# A minibinder against a kinesin light chain

Target, a kinesin light chain from Rotaria sordida, possibly a single domain: MGEYSKALTLYERGLEIWKIALPPNHPDLASSYGNIGNVYDNMGEYSKALSSHERSLEIHKIALPPNHPDLAASYNNIGNVYYKMGDYSKALSYYEKAHEIDRKTLPPNHPHIAQSKRSIDNVKKKM

Starting binder, 65 residues: SKERKAMKEFLEELKELAKEYLDEEKLKEFLKRVDEFEKVFPDDKKAARFIAKASLEVAKGVLAQ

This is the structural model for those sequences.
């Protein structure tokens, strides 16, 4: 339990250093926000997890070409948080965004397509 | 500068946390990279990038414990 708080402190201190050294939309900042979002998700702090993952997504949208795999990962991370919150309608919407990117950029038999389809199927079962 | 001094102090803190939280193999690699960094200690942007990445690595070790 104290380990999540210690890890969060280290991630936030690292983020503050990077904010000084990097341009405001640098991909390393998106990685930091994603790591922080994952810690909050594991702690059950879903509102804070969403805020962090949405900041990561916004940076990725600016810094990366459309359909970049890191965009799909960001959508999937947000979908996972909504799934844990029981908001299956929003979880589905984000999983579908991730799957659409995977479908456009990967061969049809790629493992990521199967995984994103499983995420969609799983959330539909809950609805 | 104040920023460079703060970065050096944080790096020393990270070394201590790494000894506590990283497994033996990861700790050896971590300390080797830190040693190489300290011999050069480059401009503030490169130093900030290294130290922030080191912080993330130690944080992952904390979570993996």
């Amino acid at each position: 339990m104290g380990e999540y708080s210690k890890a969060l402190t280290l991630y936030e201190r690292g983020l503050e250093i990077w904010k000084i050294a990097l341009p405001p939309n640098h991909p390393d900042l998106a990685s930091s926000y994603g790591n922080i979002g994952n810690v909050y998700d594991n702690m059950g702090e879903y509102s804070k997890a969403l805020s962090s993952h949405e900041r990561s997504l916004e940076i990725h949208k600016i810094a990366l070409p459309p359909n970049h795999p890191d965009l799909a990962a960001s959508y999937n991370n947000i979908g996972n948080v909504y799934y844990k919150m029981g908001d299956y309608s929003k979880a589905l919407s984000y999983y579908e965004k991730a799957h659409e990117i995977d479908r456009k950029t990967l061969p049809p038999n790629h493992p990521h397509i199967a995984q994103s389809k499983r995420s969609i199927d799983n959330v539909k079962k809950k609805m | 500068s104040k920023e460079r001094k703060a970065m050096k102090e944080f790096l020393e803190e990270l070394k201590e946390l790494a000894k506590e939280y990283l497994d033996e193999e990861k700790l050896k690699e971590f300390l080797k990279r830190v040693d190489e960094f300290e011999k050069v200690f480059p401009d503030d942007k490169k130093a900030a990038r290294f130290i922030a990445k080191a912080s993330l690595e130690v944080a992952k070790g904390v979570l993996a414990q």

Let's begin with the site. The target offers a helical surface, with Glu3, Tyr4, Lys6 and Ala7 at one end, Leu10, Tyr11, Arg13 and Gly14 in the middle, and Ile17 and Trp18 beyond. Close by are its loop residues Ala21 and Leu22, and the acidic Asp28. The binder covers this surface with its first and third helices.

Every structure and every effect on binding here comes from computation, not measurement. Each variant changes the binder and is compared with the parent sequence, the best design up to that point.

## The third helix and the binder's tail

We start with Val62Ile, which is predicted to leave binding about the same. Both side chains lie against the target's Glu3 and Lys6, so the extra carbon finds no new partner. We keep valine.

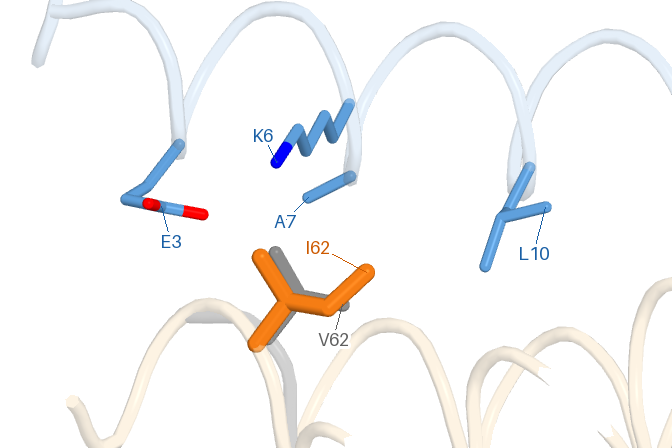
Val62Ile beside the target's Glu3, Lys6, Ala7 and Leu10, with the old side chain in gray, the new one in orange and target residues in blue. Each close-up shows one of several predicted models, with close polar atoms joined by dashes; only those that persist from model to model count as bonds in the text.

Gln65Asp also makes little predicted difference. The glutamine, at the binder's tip, has no lasting contact with the target, while aspartate brings a negative charge near the target's Glu3. A flexible tail may be able to accommodate that repulsion. The parent sequence stands.

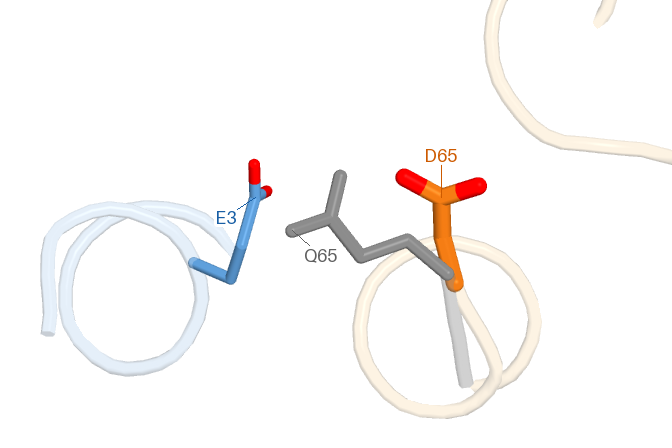
Gln65Asp near the target's Glu3.

Next comes Ala59Val, predicted to strengthen binding. Valine meets the same target residues as alanine, Ala7, Leu10 and Tyr11, and may fill this nonpolar space more fully. Other contacts shift too, including the loss of a salt bridge from the binder's Arg49 to the target's Asp28, so the cause is uncertain. Val59 enters the parent sequence.

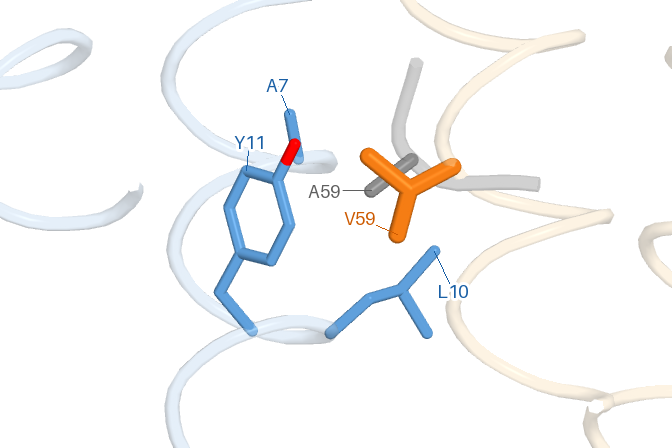
Ala59Val with the target's Ala7, Leu10 and Tyr11.

Together, Lys45Arg and Val59Ile are predicted to weaken binding. Arginine touches the target's Ala21 as lysine does, and isoleucine keeps valine's partners, while the binder's Tyr21 leaves the target's Glu3. Isoleucine might crowd its space, but this pair cannot tell us which change is responsible. Neither is kept.

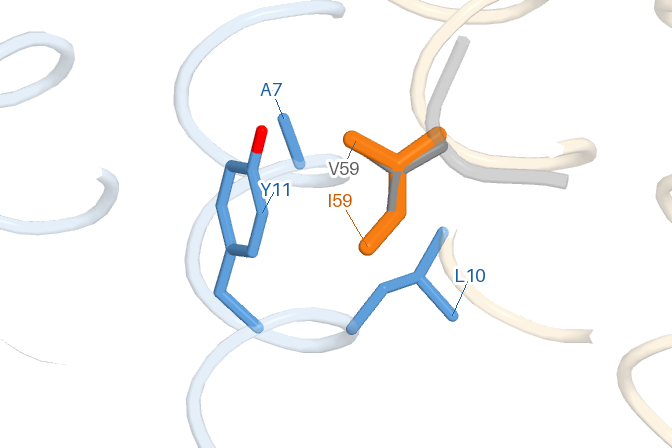
Val59Ile with the target's Ala7, Leu10 and Tyr11.

## The first helix

With Phe10Leu, binding is predicted to weaken sharply. The binder's phenylalanine spreads across the target's Leu10, Arg13, Gly14 and Ile17, whereas leucine holds only Arg13 and Ile17. A broad, flat ring apparently covers this stretch better than a shorter, branched side chain. Phenylalanine stays.

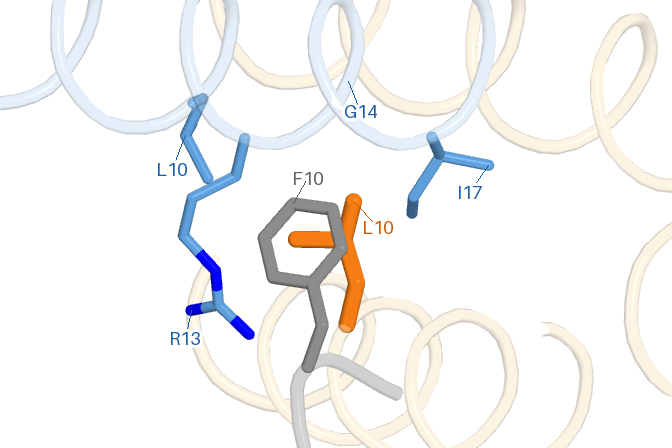
Phe10Leu against the target's Leu10, Arg13, Gly14 and Ile17.

Glu13Asp leaves predicted binding essentially unchanged. The shorter acid still forms a salt bridge with the target's Arg13 and also nestles against it, suggesting that either length serves. The parent sequence retains glutamate.

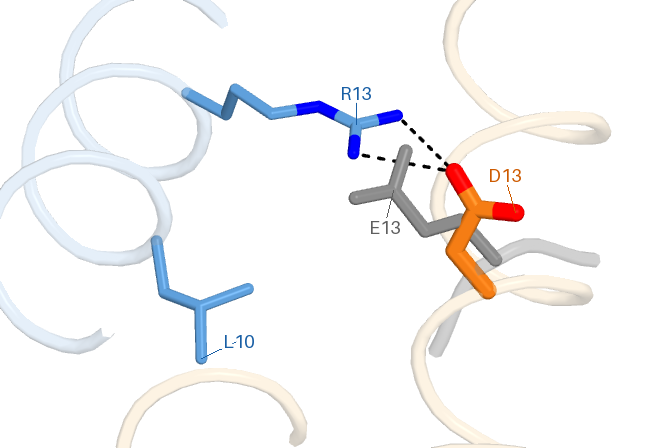
Glu13Asp beside the target's Leu10 and Arg13.

## Along the third helix

The pair Arg49Ile and Val62Trp is predicted to weaken binding greatly. In the parent sequence, Arg49 rests on the target's Trp18, and Val62 on its Glu3, Lys6 and Ala7. The variant has no reliably modelled placement, so we have no new contacts to read. Tryptophan could be too bulky, or losing arginine could matter. Both changes are dropped.

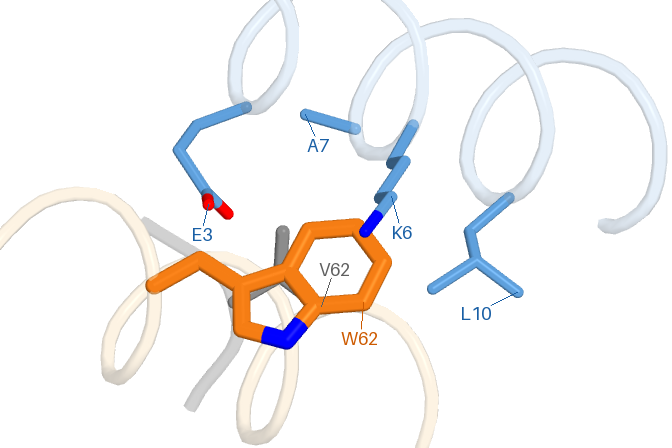
Val62Trp with the target's Glu3, Lys6, Ala7 and Leu10.

Now consider Ala52Phe, which is predicted to strengthen binding. Alanine touches the target's Ile17 and Trp18; phenylalanine keeps Trp18 and reaches Gly14 and Ser32. Glycine has no side chain, so it plausibly leaves room for a ring beside the tryptophan. The binder's Arg49 also regains its salt bridge to the target's Asp28. We carry Phe52 forward.

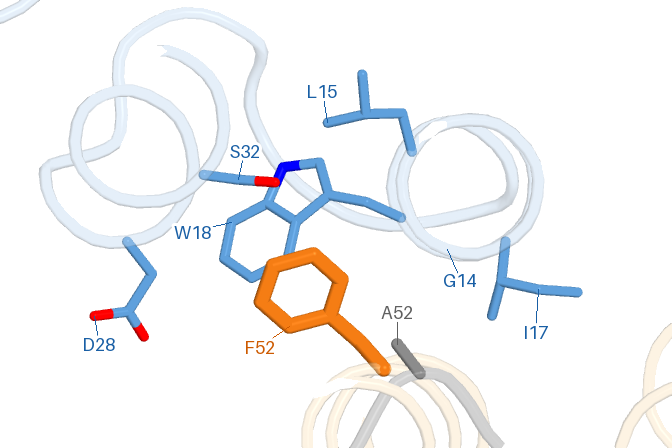
Ala52Phe among the target's Gly14, Ile17, Trp18, Asp28 and Ser32.

Leu63Met is predicted to weaken binding. Methionine keeps leucine's contacts with the target's Tyr4 and Ala7 and even adds Val39, so the contacts alone don't explain the result. Perhaps its more flexible chain costs more to hold in place. Leucine remains.

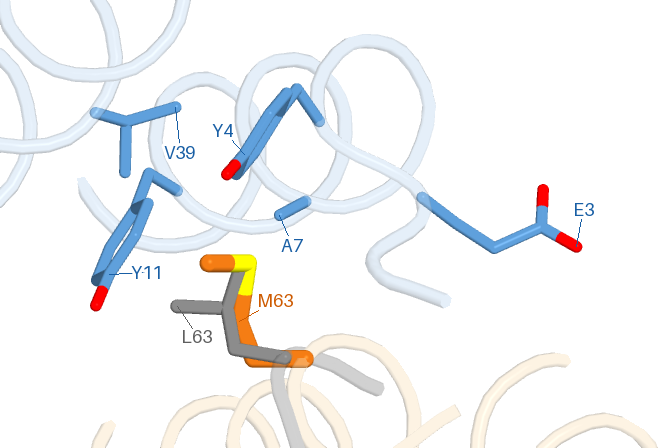
Leu63Met with the target's Tyr4, Ala7, Tyr11 and Val39.

For Val62Arg, the prediction is much weaker binding. Arginine still touches the target's Glu3, but gives up valine's packing against Lys6 and Ala7 and puts a positive charge near that lysine. The binder's Tyr21 also loses its hold on the target's Glu3 and Lys6. Repulsion and poorer packing probably both contribute, and we keep valine.

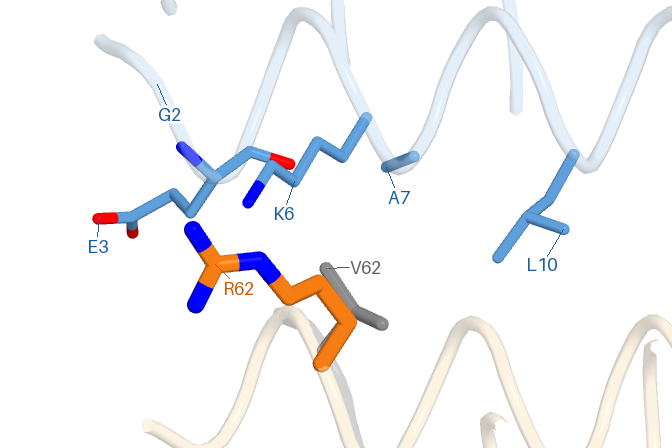
Val62Arg near the target's Glu3, Lys6, Ala7 and Leu10.

## Around the target's loop and Trp18

On its own, Lys45Arg has no appreciable predicted effect on binding. Either long, positive side chain leans on the target's Leu22, and lysine stays. This points toward Val59Ile as the trouble in the earlier pair, although the parent sequence has changed since then.

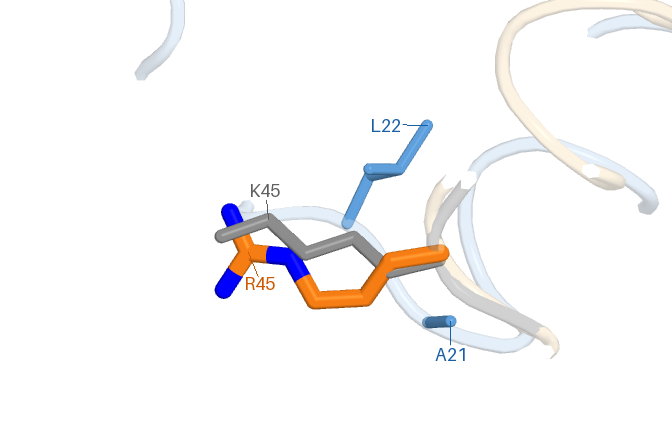
Lys45Arg beside the target's Ala21 and Leu22.

Phe52Leu is predicted to weaken binding substantially. Leucine stays on the target's Trp18 but trades Gly14 and Ser32 for Tyr11 and Leu15, and several contacts elsewhere rearrange. Both residues are hydrophobic, so the ring's shape and reach seem to be what counts. Phe52 is retained.

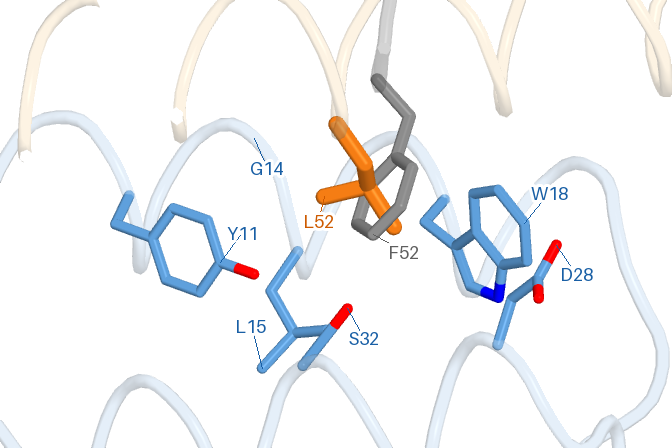
Phe52Leu among the target's Tyr11, Gly14, Leu15, Trp18 and Ser32.

Combining Lys45Arg with Val58Glu is predicted to weaken binding severely. No trustworthy arrangement of the complex emerges. Since Lys45Arg alone is neutral in this same parent sequence, glutamate is the likely cause. The binder's Val58 only grazes the target's Leu10, but a charge beside that nonpolar surface could be costly, or could disturb the binder's own fold. We keep neither change.

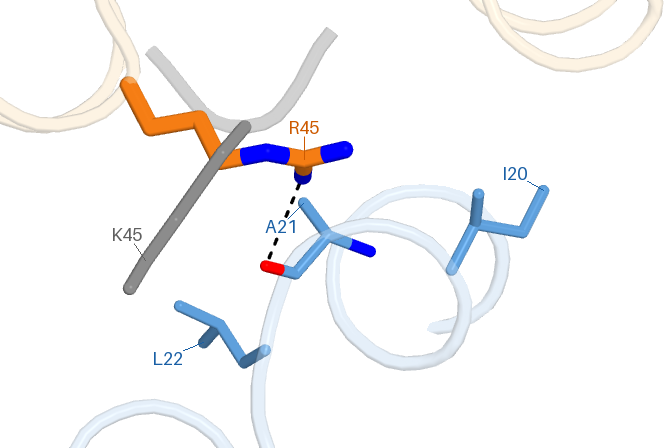
Lys45Arg near the target's Ile20, Ala21 and Leu22.

## Across the target's Leu10 and Tyr11

Phe10His is predicted to weaken binding. Like leucine at this position, histidine keeps the target's Arg13 and Ile17 but loses its Leu10. A smaller, more polar ring appears to be an incomplete substitute, so phenylalanine stays.

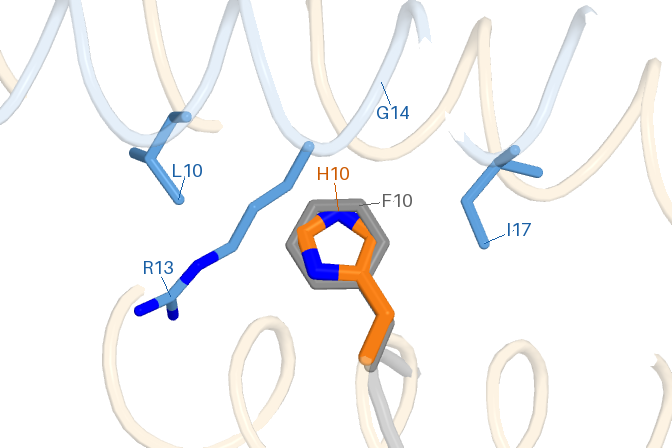
Phe10His against the target's Leu10, Arg13, Gly14 and Ile17.

Arg49Tyr and Val59Ala, made together, are predicted to strengthen binding. Tyrosine keeps the target's Leu22, adds Trp18, and replaces the salt bridge to Asp28 with a hydrogen bond. Its ring and hydroxyl plausibly suit this mixed surface. Alanine keeps the target's Leu10 and Tyr11 but loses Ala7, while the binder's Val58 and Leu63 settle against the target's Leu10 and Tyr11, respectively.

Notice that this undoes the earlier Ala59Val. The best size there may depend on its neighbours, or tyrosine may outweigh a loss; we cannot separate the two effects. Both changes join the parent sequence.

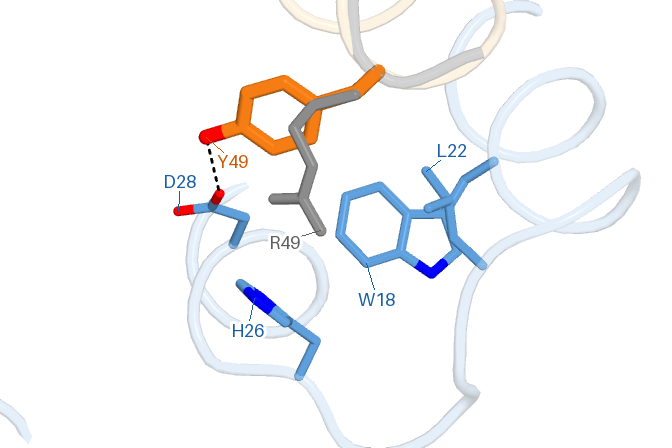
Arg49Tyr with the target's Trp18, Leu22, His26 and Asp28.

Leu63Lys is predicted to weaken binding by a wide margin. Leucine now sits among the target's Tyr4, Ala7, Tyr11 and Val39, and lysine retains only Tyr4. A charged tip is probably ill suited to this hydrophobic patch. We stay with leucine.

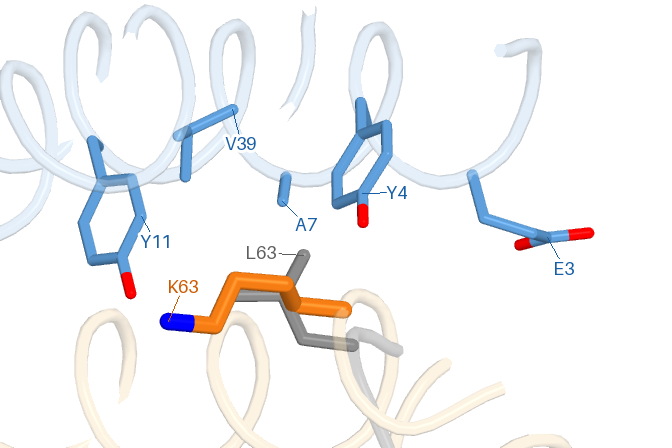
Leu63Lys with the target's Tyr4, Ala7, Tyr11 and Val39.

## Around the target's Ile20 and Gly14

Predicted binding hardly moves with Glu3His. Both side chains touch the target's Ile20, suggesting that this peripheral contact doesn't depend on a negative charge. The binder keeps glutamate.

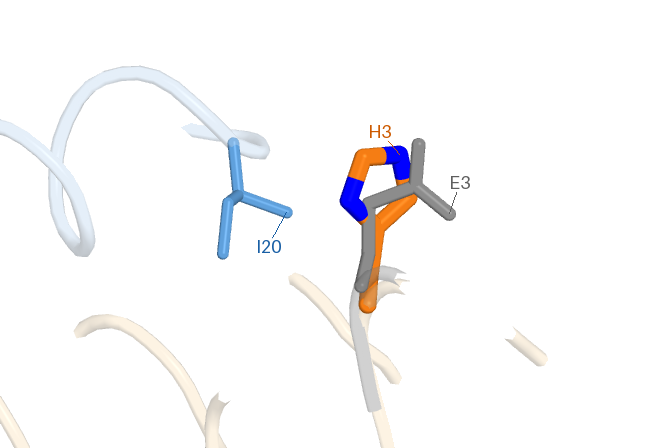
Glu3His beside the target's Ile20.

Met7Val with Ser55Asn is predicted to weaken binding greatly. Methionine reaches the target's Ile17 and Ile20, whereas the shorter valine makes no stable contact. Serine only brushes the target's Leu10 and Gly14; asparagine presses against that leucine and hydrogen-bonds to its backbone. Lost hydrophobic contact or crowding by asparagine could each be responsible, and the new hydrogen bond evidently doesn't rescue the pair. Neither change is adopted.

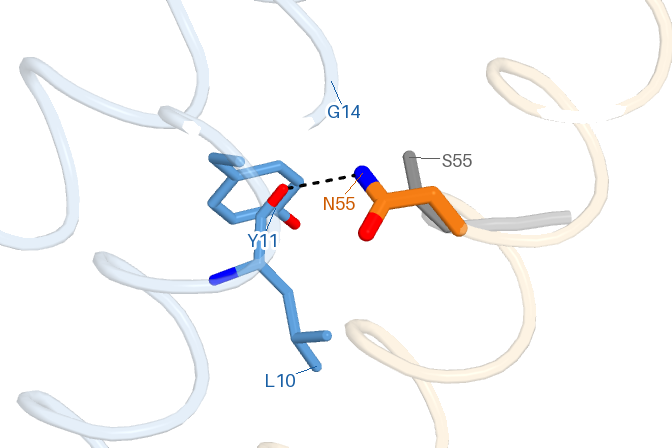
Ser55Asn with the target's Leu10, Tyr11 and Gly14.

## What this target wants

The best design overall differs from the start by Arg49Tyr and Ala52Phe, with position 59 back at alanine. It is predicted to bind far more strongly than the starting binder, and its interface is modelled with confidence.

Final binder: SKERKAMKEFLEELKELAKEYLDEEKLKEFLKRVDEFEKVFPDDKKAAYFIFKASLEVAKGVLAQ

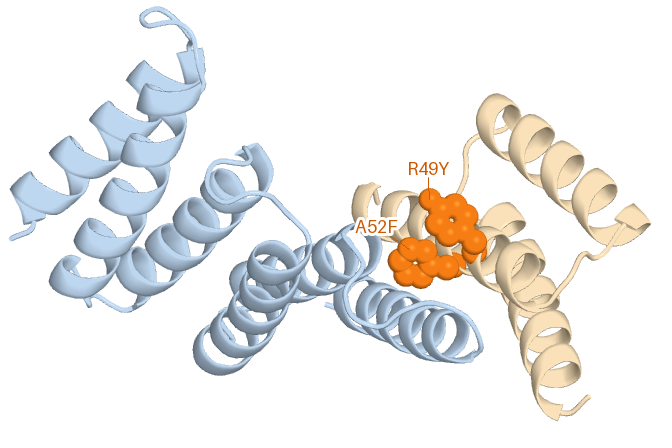
The final complex, with the target in pale blue, the binder in pale orange and the side chains that differ from the start as orange spheres.

The predictions favor a largely hydrophobic binder face built around aromatic rings. Phenylalanine is preferred at binder position 10, across the target's Leu10, Arg13 and Ile17, and at position 52, between its Gly14, Trp18 and Ser32. Tyrosine at binder position 49 complements the target's Trp18, Leu22 and Asp28, though its support comes from a paired change.

Further along the binder, they favor compact nonpolar residues: valine at 58, alanine or valine at 59 depending on context, valine or isoleucine at 62, and leucine at 63, against the target's Tyr4, Ala7, Tyr11 and Val39. Met7 and Ser55 are worth keeping in the binder, although they are only tested together. The edges are more forgiving, accepting either acid at binder position 13 opposite the target's Arg13, and the alternatives tried at binder positions 3, 45 and 65.

What the predictions advise against is replacing either phenylalanine with a smaller side chain, swapping the binder's Leu63 for methionine, or bringing charge into binder positions 58, 62 and 63.